Engineer: The target is a transposase IS200-like domain-containing protein from the Parcubacteria group: MTRTDIEAKEGLWYWYHNISECYYHIQITVKYRKSLLNPETEKLILMALSGFKERFAIDIHEVGFDKDHLHILCRFLPKYSGGQVIGMIKSITASHIFKFIPTIKKDLWGGEFWTDGYYIATTGGKGNKAVIEQYIRNQGRNKDISQLKLFNI

The starting binder is a nanobody, numbered sequentially along its chain: DVQLVESGGGLVQAGGSLRLSCAASGFTFSKYFMYWGRQAPGKGREWVSGITDRGDLKAYASSVKGRFTISRDNAKNTLYLQMNNLKPEDTALYYCVKEKDPDDLSYLFDDDSLYWGQGTQVTVSS

Computed backbone of the complex, before any changes:
């Protein structure tokens, strides 16, 4: 089953047997709750996430930033667990940050950008999706998150 | 069977320009993020620039930002680095780097090696 086939089957993307649309709200936190989310690190995070849909079939629908939190609304194939998706997000985004801002490690004793923990919850349908989308859009003062070109520079 | 062949290095005066190329084969080039790395004499490897699989997002180390431009041509399976206003501290062996093959769990392990080319030497005289 191709990514195109998945997208063409609206409402059935994640589970062939589900009749409802299901999104996950993920939240992860910068190690030591440092305020390291700024325009430079956010750009690298967005770059790292930009390939997730095409490369992994992980559809990153919304991204929101706070001073020390990353908020993501996404959906993914049943072959992934929530923990696997979160691990990929943490690893790939941190790798990009450390590649291009290696000095940031001096502020992060132990070499980890994100804490070990996470928050994940299902949204349960279109109504819940819209409420969560608005919540994520309002986090961290990202008033222009509705611009669909978050990855277009 | 992944092959990355860099070219375009050479000797240049400070303030000059060079354009590096990397011919890629043995994989579907357009599916992968690509990078340039470098290693100066007596120093460890450092990341220089990166580009997304579609070429729409780019990243640069602070030491080269504004002077270097990464690009790719997916039809020709070629990665480029345009280097302007070169400085003696840019003297290094420059490597084309392919990100590791994606699978569900490969990104959870730090030990996975990247594919690095043989490198092309850039020498900037003062």
């Amino acid at each position: 089953m191709t990514r195109t086939d998945i997208e063409a089957k609206e409402g059935l993307w994640y589970w062939y047997h589900n009749i409802s649309e299901c999104y996950y709200h993920i939240q992860i936190t910068v190690k030591y709750r440092k305020s390291l989310l700024n325009p430079e690190t956010e750009k690298l995070i967005l770059m790292a996430l930009s390939g997730f849909k095409e490369r992994f079939a992980i559809d990153i629908h919304e991204v929101g930033f706070d001073k020390d939190h990353l908020h993501i609304l996404c959906r993914f194939l049943p072959k992934y667990s929530g923990g696997q998706v979160i691990g990929m997000i943490k690893s790939i985004t941190a790798s990009h940050i450390f590649k291009f801002i290696p000095t940031i490690k001096k502020d992060l004793w132990g070499g980890e950008f994100w804490t070990d923990g996470y928050y994940i919850a299902t949204t349960g349908g279109k109504g819940n999706k819209a409420v969560i989308e608005q919540y994520i859009r309002n986090q961290g003062r990202n008033k222009d998150i509705s611009q669909l070109k978050l990855f277009n520079i | 069977d992944v092959q990355l062949v860099e070219s375009g290095g050479g000797l240049v005066q400070a303030g000059g320009s060079l354009r590096l190329s990397c011919a890629a084969s043995g994989f579907t080039f357009s599916k992968y993020f690509m990078y340039w790395g470098r290693q100066a004499p007596g120093k460890g490897r450092e990341w220089v620039s990166g580009i997304t699989d579609r070429g729409d997002l780019k990243a640069y180390a602070s030491s080269v930002k504004g002077r270097f431009t990464i690009s790719r041509d997916n039809a020709k399976n070629t990665l480029y680095l345009q280097m302007n206003n070169l400085k003696p501290e840019d003297t290094a062996l420059y490597y084309c780097v392919k990100e590791k093959d994606p699978d569900d769990l490969s990104y959870l392990f730090d030990d996975d090696s990247l594919y690095w080319g043989q490198g092309t030497q850039v020498t900037v005289s003062s």

Where does it sit?

Analyst: On a helical surface where the target's nonpolar Met47, Ile92 and Phe100 lie among Gly51, His96 and the charged Glu54, Arg55 and Lys99. All three CDR loops take part, as does the binder's framework Trp47. The structures and binding outcomes are all predictions, with no affinity measurements behind them.

Engineer: The first variant is I51L/R54D, both in CDR2. How does it compare with the start?

Analyst: It is predicted to be severely damaging, and no reliable pose emerges. Binder Ile51 only grazes target Met47, but binder Arg54 forms a salt bridge with target Glu54. Aspartate would turn that attraction into repulsion, the likelier cause, although the mutations are not separated.

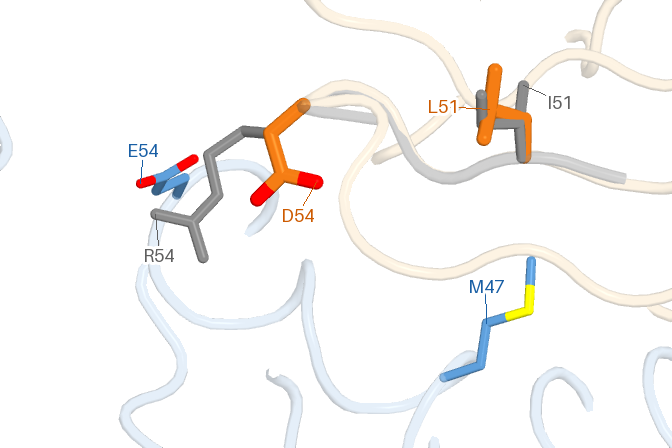
I51L/R54D laid onto the earlier pose near target Met47 and Glu54, with old side chains gray, new ones orange and target residues blue. Only one of the repeated predictions is pictured each time, with dashes for its possible hydrogen bonds; only those that persist from model to model count as bonds in the text.

Engineer: What about T52S/E99L?

Analyst: The calculation strongly disfavors it and cannot place the binder with confidence. In CDR2, Thr52 rests against target Met47, and serine removes a methyl group. In CDR3, Glu99 pairs with target Arg55, which leucine cannot do. Either loss could matter.

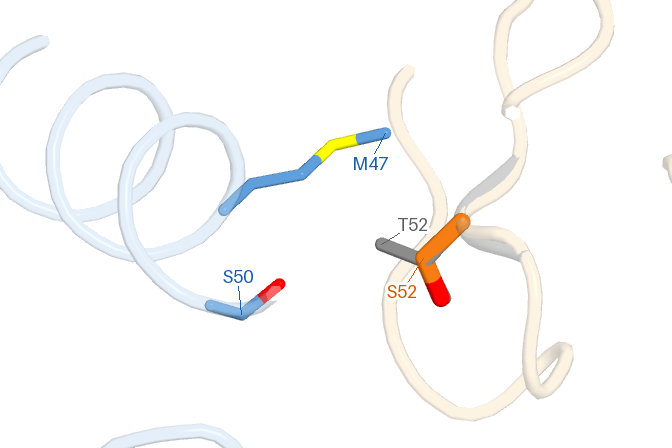
T52S laid onto the earlier pose beside target Met47 and Ser50.

Engineer: And T52S/L114Y?

Analyst: It comes out ahead in the prediction and becomes the baseline, with both mutations kept. Leu114 in CDR3 has no lasting target contact, whereas tyrosine lies against target Lys99 and hydrogen-bonds to it. Binder Ser52 only brushes target Met47 and Ser50, and binder Leu57 leaves target Ile153. The tyrosine plausibly supplies the gain, and since serine is acceptable here, suspicion for the previous result shifts to E99L.

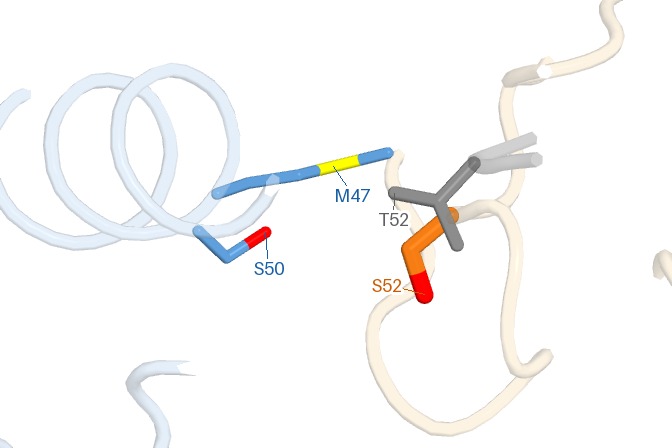
T52S beside target Met47 and Ser50.

Engineer: How does F33L/Y35K in CDR1 fare?

Analyst: It is a much poorer predicted binder, without a dependable pose. In the baseline, Phe33 covers target Met47, Gly51 and His96, while Tyr35 hydrogen-bonds to target His96 and leans on Lys99 and Phe100. Both rings go at once, and the new lysine would bring a like charge toward target Lys99.

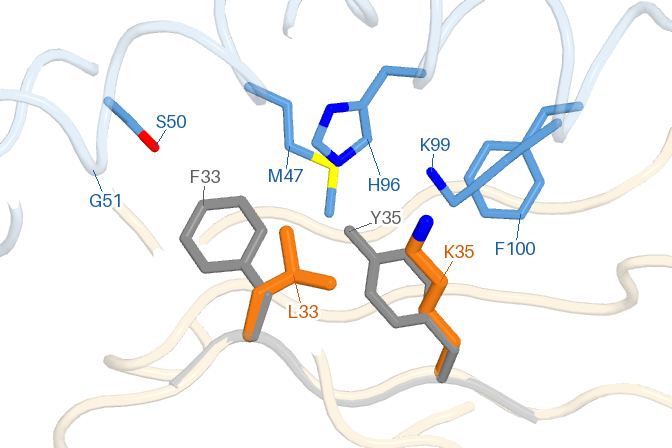
F33L/Y35K laid onto the earlier pose by target Met47, Gly51, His96, Lys99 and Phe100.

Engineer: What does K31D do, also in CDR1?

Analyst: It is predicted to be tolerated, with no real change, so the baseline stands. Lysine and aspartate alike make only glancing contact with target Arg55, probably too little for the charge reversal to count.

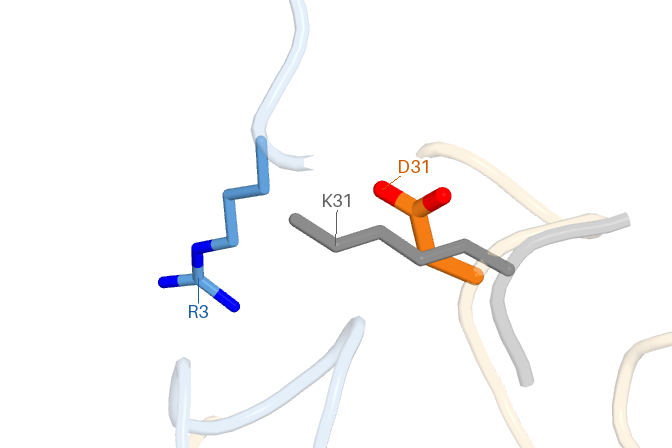
K31D shown with target Arg3.

Engineer: And Y35W/K58H/F109L?

Analyst: This is expected to reduce affinity sharply, and the pose becomes uncertain. Tryptophan may be too bulky for Tyr35's place against target His96, Lys99 and Phe100. However, Phe109 in CDR3 also gives up the ring that touches target Gly87, and Lys58 in CDR2 skims target Lys43 and Met47, so the blame cannot be assigned.

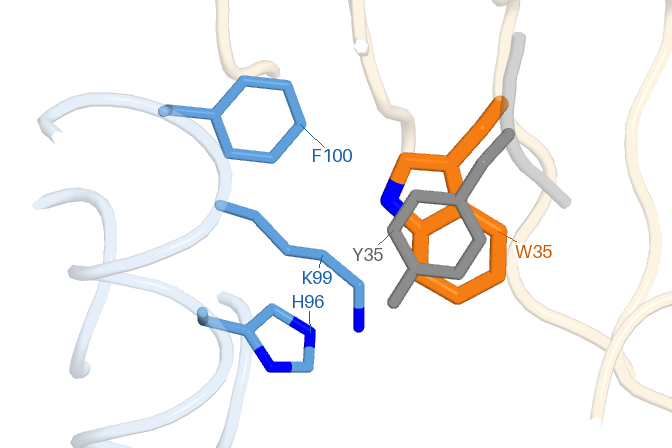
Y35W with target His96, Lys99 and Phe100.

Engineer: What happens with F33L/F109Y/Y114K?

Analyst: It comes out about level in the prediction and is not carried forward. Binder Leu33 keeps target Met47 but loses Gly51 and His96. Binder Tyr109 meets target Ser91 instead of Gly87, and binder Lys114 trades a hydrogen bond for like-charge proximity to target Lys99. Binder Pro102 and Leu108 also slip off target Arg55 and Met88, respectively.

New contacts may compensate: binder Tyr32 reaches target Arg55, and binder Lys58 makes a backbone hydrogen bond with target Lys43. That leucine can serve at 33 points to Y35K as the earlier problem.

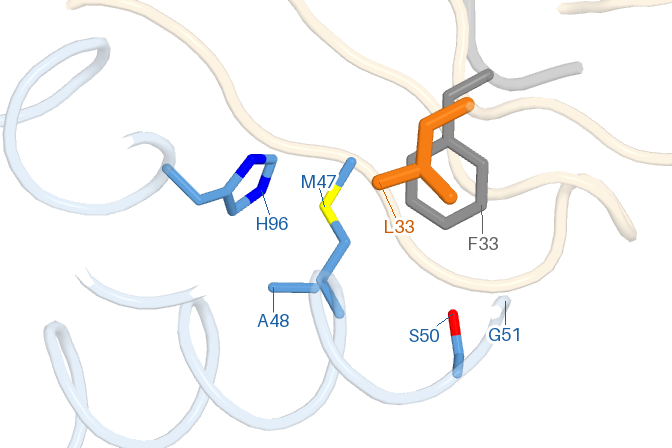
F33L among target Met47, Ala48, Ser50, Gly51 and His96.

Engineer: Next is Y35T/Y114W.

Analyst: The variant falls far behind in the prediction, with no trustworthy pose. Both tyrosines contact target Lys99 in the baseline. Tryptophan at 114 retains a ring but lacks the hydroxyl, while threonine at 35 is probably too short to span target His96, Lys99 and Phe100.

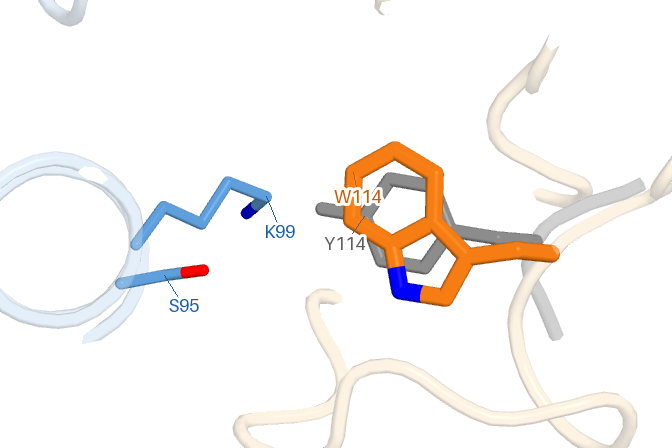
Y114W laid onto the earlier pose near target Ser95 and Lys99.

Engineer: And Y35S alone?

Analyst: It is predicted to be highly damaging, again leaving the pose unresolved. This isolates binder position 35. Serine keeps a hydroxyl, but without the ring it presumably can neither reach target His96 nor fill the space beside Lys99 and Phe100.

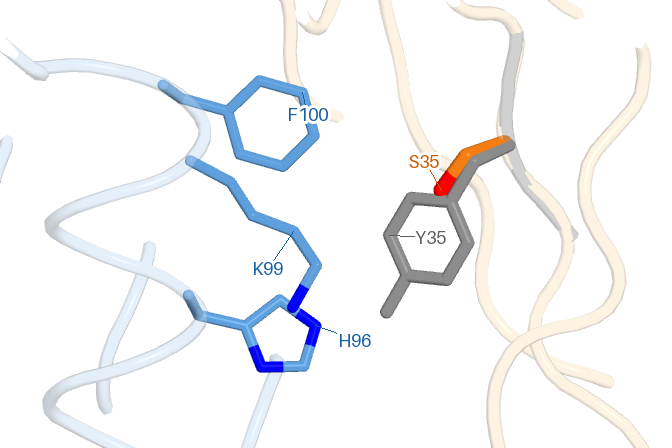
Y35S laid onto the earlier pose facing target His96, Lys99 and Phe100.

Engineer: What about E99L/L108F in CDR3?

Analyst: The calculation heavily disfavors it. Binder Leu99 hardly touches target Arg55, so the salt bridge is gone. Binder Leu108 nestles against target Phe56, Met88 and Ile92, but phenylalanine leaves that patch and only skirts Ser91 and Ser95. Both losses may contribute, and both variants carrying E99L fare badly.

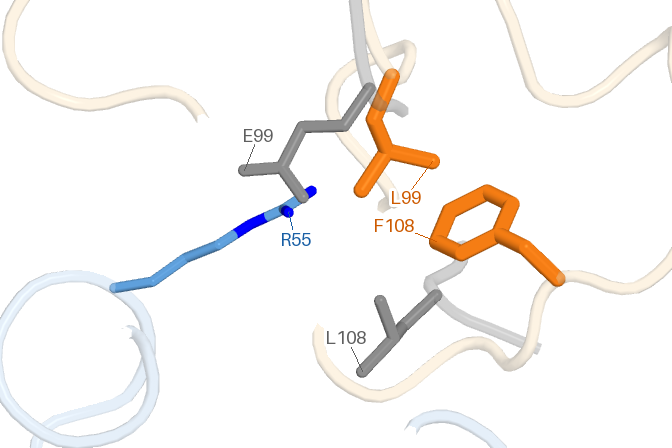
E99L/L108F near target Arg55, with the old binder laid onto the new pose.

Engineer: Suppose the only mutation is F33Y.

Analyst: That is a poorer predicted binder. The ring still contacts target Met47 and His96, and the new hydroxyl hydrogen-bonds to target Ser50 and the backbone of Met47 and Gly51. Those bonds do not explain the decline. Perhaps burying a polar group against the helix costs more than they return, a cost that phenylalanine and leucine avoid.

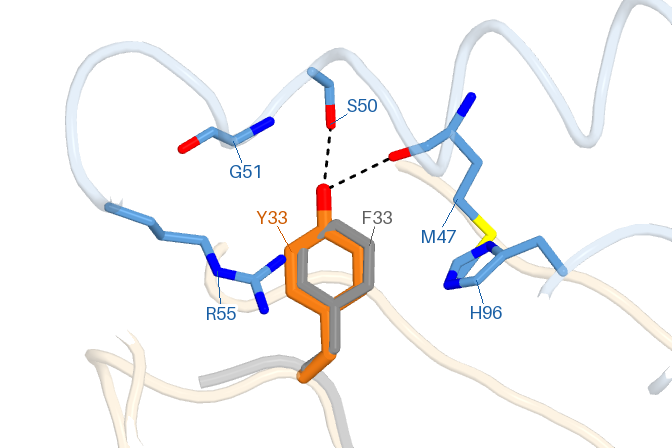
F33Y beside target Met47, Ser50, Gly51, Arg55 and His96.

Engineer: And Y32W, next door in CDR1?

Analyst: It is expected to enhance affinity and joins the baseline. Tyr32 has no persistent contact, whereas tryptophan packs against target Arg55. A broad indole ring suits arginine's flat, charged end, which may explain the gain. It comes even though binder Pro102 eases off Arg55 and binder Tyr35 loses its hydrogen bond to target His96, suggesting that Tyr35 matters mainly for its fit.

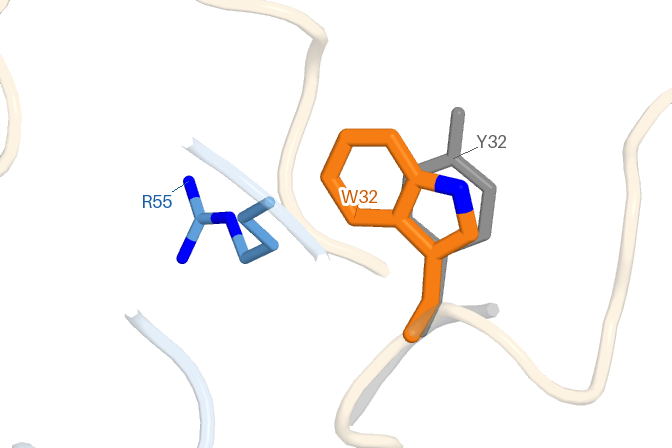
Y32W beside target Arg55.

Engineer: How about I51V/D53K/L105I?

Analyst: It comes out far behind in the prediction. Binder Lys53 in CDR2 gains packing and a salt bridge with target Glu54, which aspartate barely meets. Binder Val51 still grazes target Met47, and Ile105 in CDR3 still contacts target Met88.

Elsewhere, binder Trp32 loses target Arg55, binder Ala59 loses target Met47, and framework Lys65 loses its salt bridge to target Glu40. Binder Trp47 and Pro102 pick up target Phe100 and Arg55, respectively, apparently too little to offset this. Which mutation drives the rearrangement is unclear.

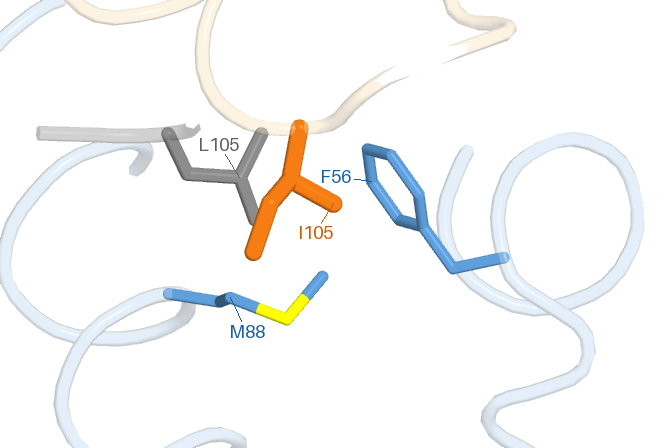
L105I near target Phe56 and Met88.

Engineer: What does W32Y/K58L/F109Y give?

Analyst: It is disfavored by the calculation. Returning binder position 32 to tyrosine forfeits the packing on target Arg55, although binder Tyr35 regains its hydrogen bond to target His96. Little changes at the other positions: binder Leu58 skims target Lys43 and Met47, and binder Tyr109 stays on target Ser91. Losing the tryptophan is the likeliest cause, consistent with Y32W alone.

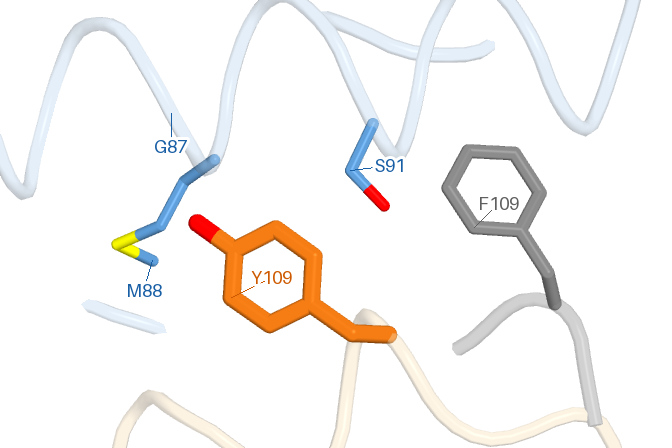
F109Y near target Gly87, Met88 and Ser91, with the old binder laid onto the new pose.

Engineer: And Y35H/K58R?

Analyst: It is expected to reduce affinity greatly, and no convincing pose forms. K58R preserves the charge at a marginal contact with target Lys43 and Met47, so Y35H is the stronger suspect. Histidine is aromatic, but smaller and more polar than tyrosine, and may cover target His96, Lys99 and Phe100 poorly.

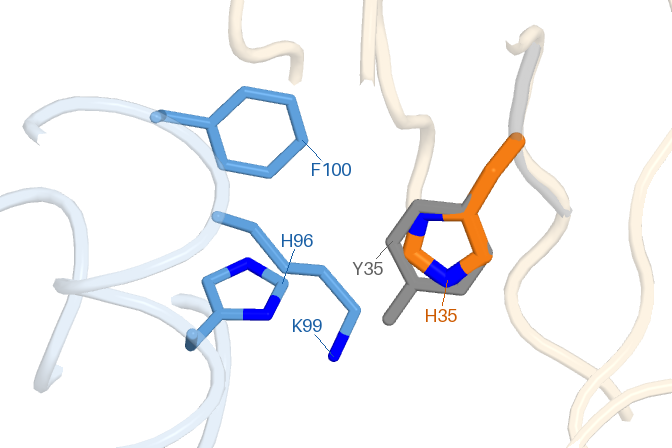
Y35H laid onto the earlier pose by target His96, Lys99 and Phe100.

Engineer: What about P102I/L105Y/S113G, all in CDR3?

Analyst: This is predicted to be advantageous, and all three mutations enter the baseline. Binder Leu105 contacts only target Met88, while tyrosine spreads across Phe56, Met88 and Ile92. Binder Leu108 gains target Ser95, and binder Phe109 gains target Phe98. Ile102 gives up proline's faint touch on target Arg55, and binder position 113 has no stable contact before or after. The larger ring on a nonpolar patch is an appealing explanation, but removing proline and adding glycine could also reshape the loop.

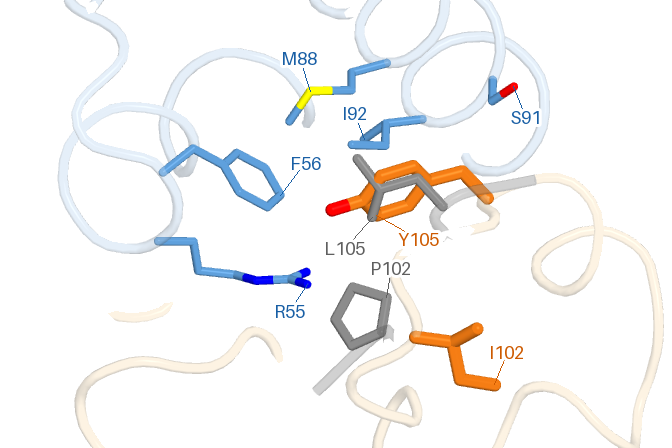
P102I and L105Y with target Arg55, Phe56, Met88, Ser91 and Ile92.

Engineer: Which design is best overall?

Analyst: That last variant, which carries Y32W/T52S/P102I/L105Y/S113G/L114Y. It is a far better predicted binder than the start, with a confidently modelled interface.

Its sequence is: DVQLVESGGGLVQAGGSLRLSCAASGFTFSKWFMYWGRQAPGKGREWVSGISDRGDLKAYASSVKGRFTISRDNAKNTLYLQMNNLKPEDTALYYCVKEKDIDDYSYLFDDDGYYWGQGTQVTVSS

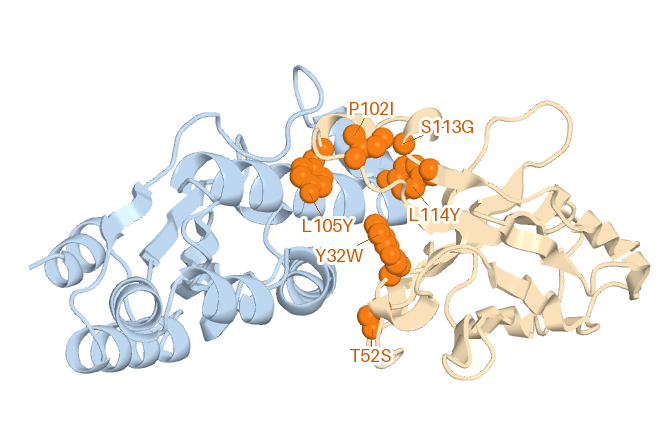
The final complex, with the target pale blue, the binder pale orange and side chains that differ from the start as orange spheres.

Engineer: So what does this target want from a binder?

Analyst: The predictions favor aromatic and nonpolar coverage of its helices. Binder Tyr35, against target His96, Lys99 and Phe100, looks least replaceable. Position 33 suits a nonpolar side chain on target Met47, which binder Leu57 and Ala59 also cover, and position 32 suits tryptophan on target Arg55. In CDR3, the favored arrangement has Tyr105 and Leu108 on the patch around target Ile92, Phe109 reaching target Phe98, and Tyr114 on target Lys99, though these are not tested singly. Salt bridges from binder Glu99 to target Arg55 and binder Lys65 to target Glu40 complete it.

The predictions argue against replacing Tyr35 or adding a hydroxyl to Phe33 and, less directly, against neutralizing Glu99, enlarging Leu108 or putting an acid at binder position 54. An extra hydrogen bond or salt bridge is no guarantee of better predicted binding, especially when packing is lost elsewhere.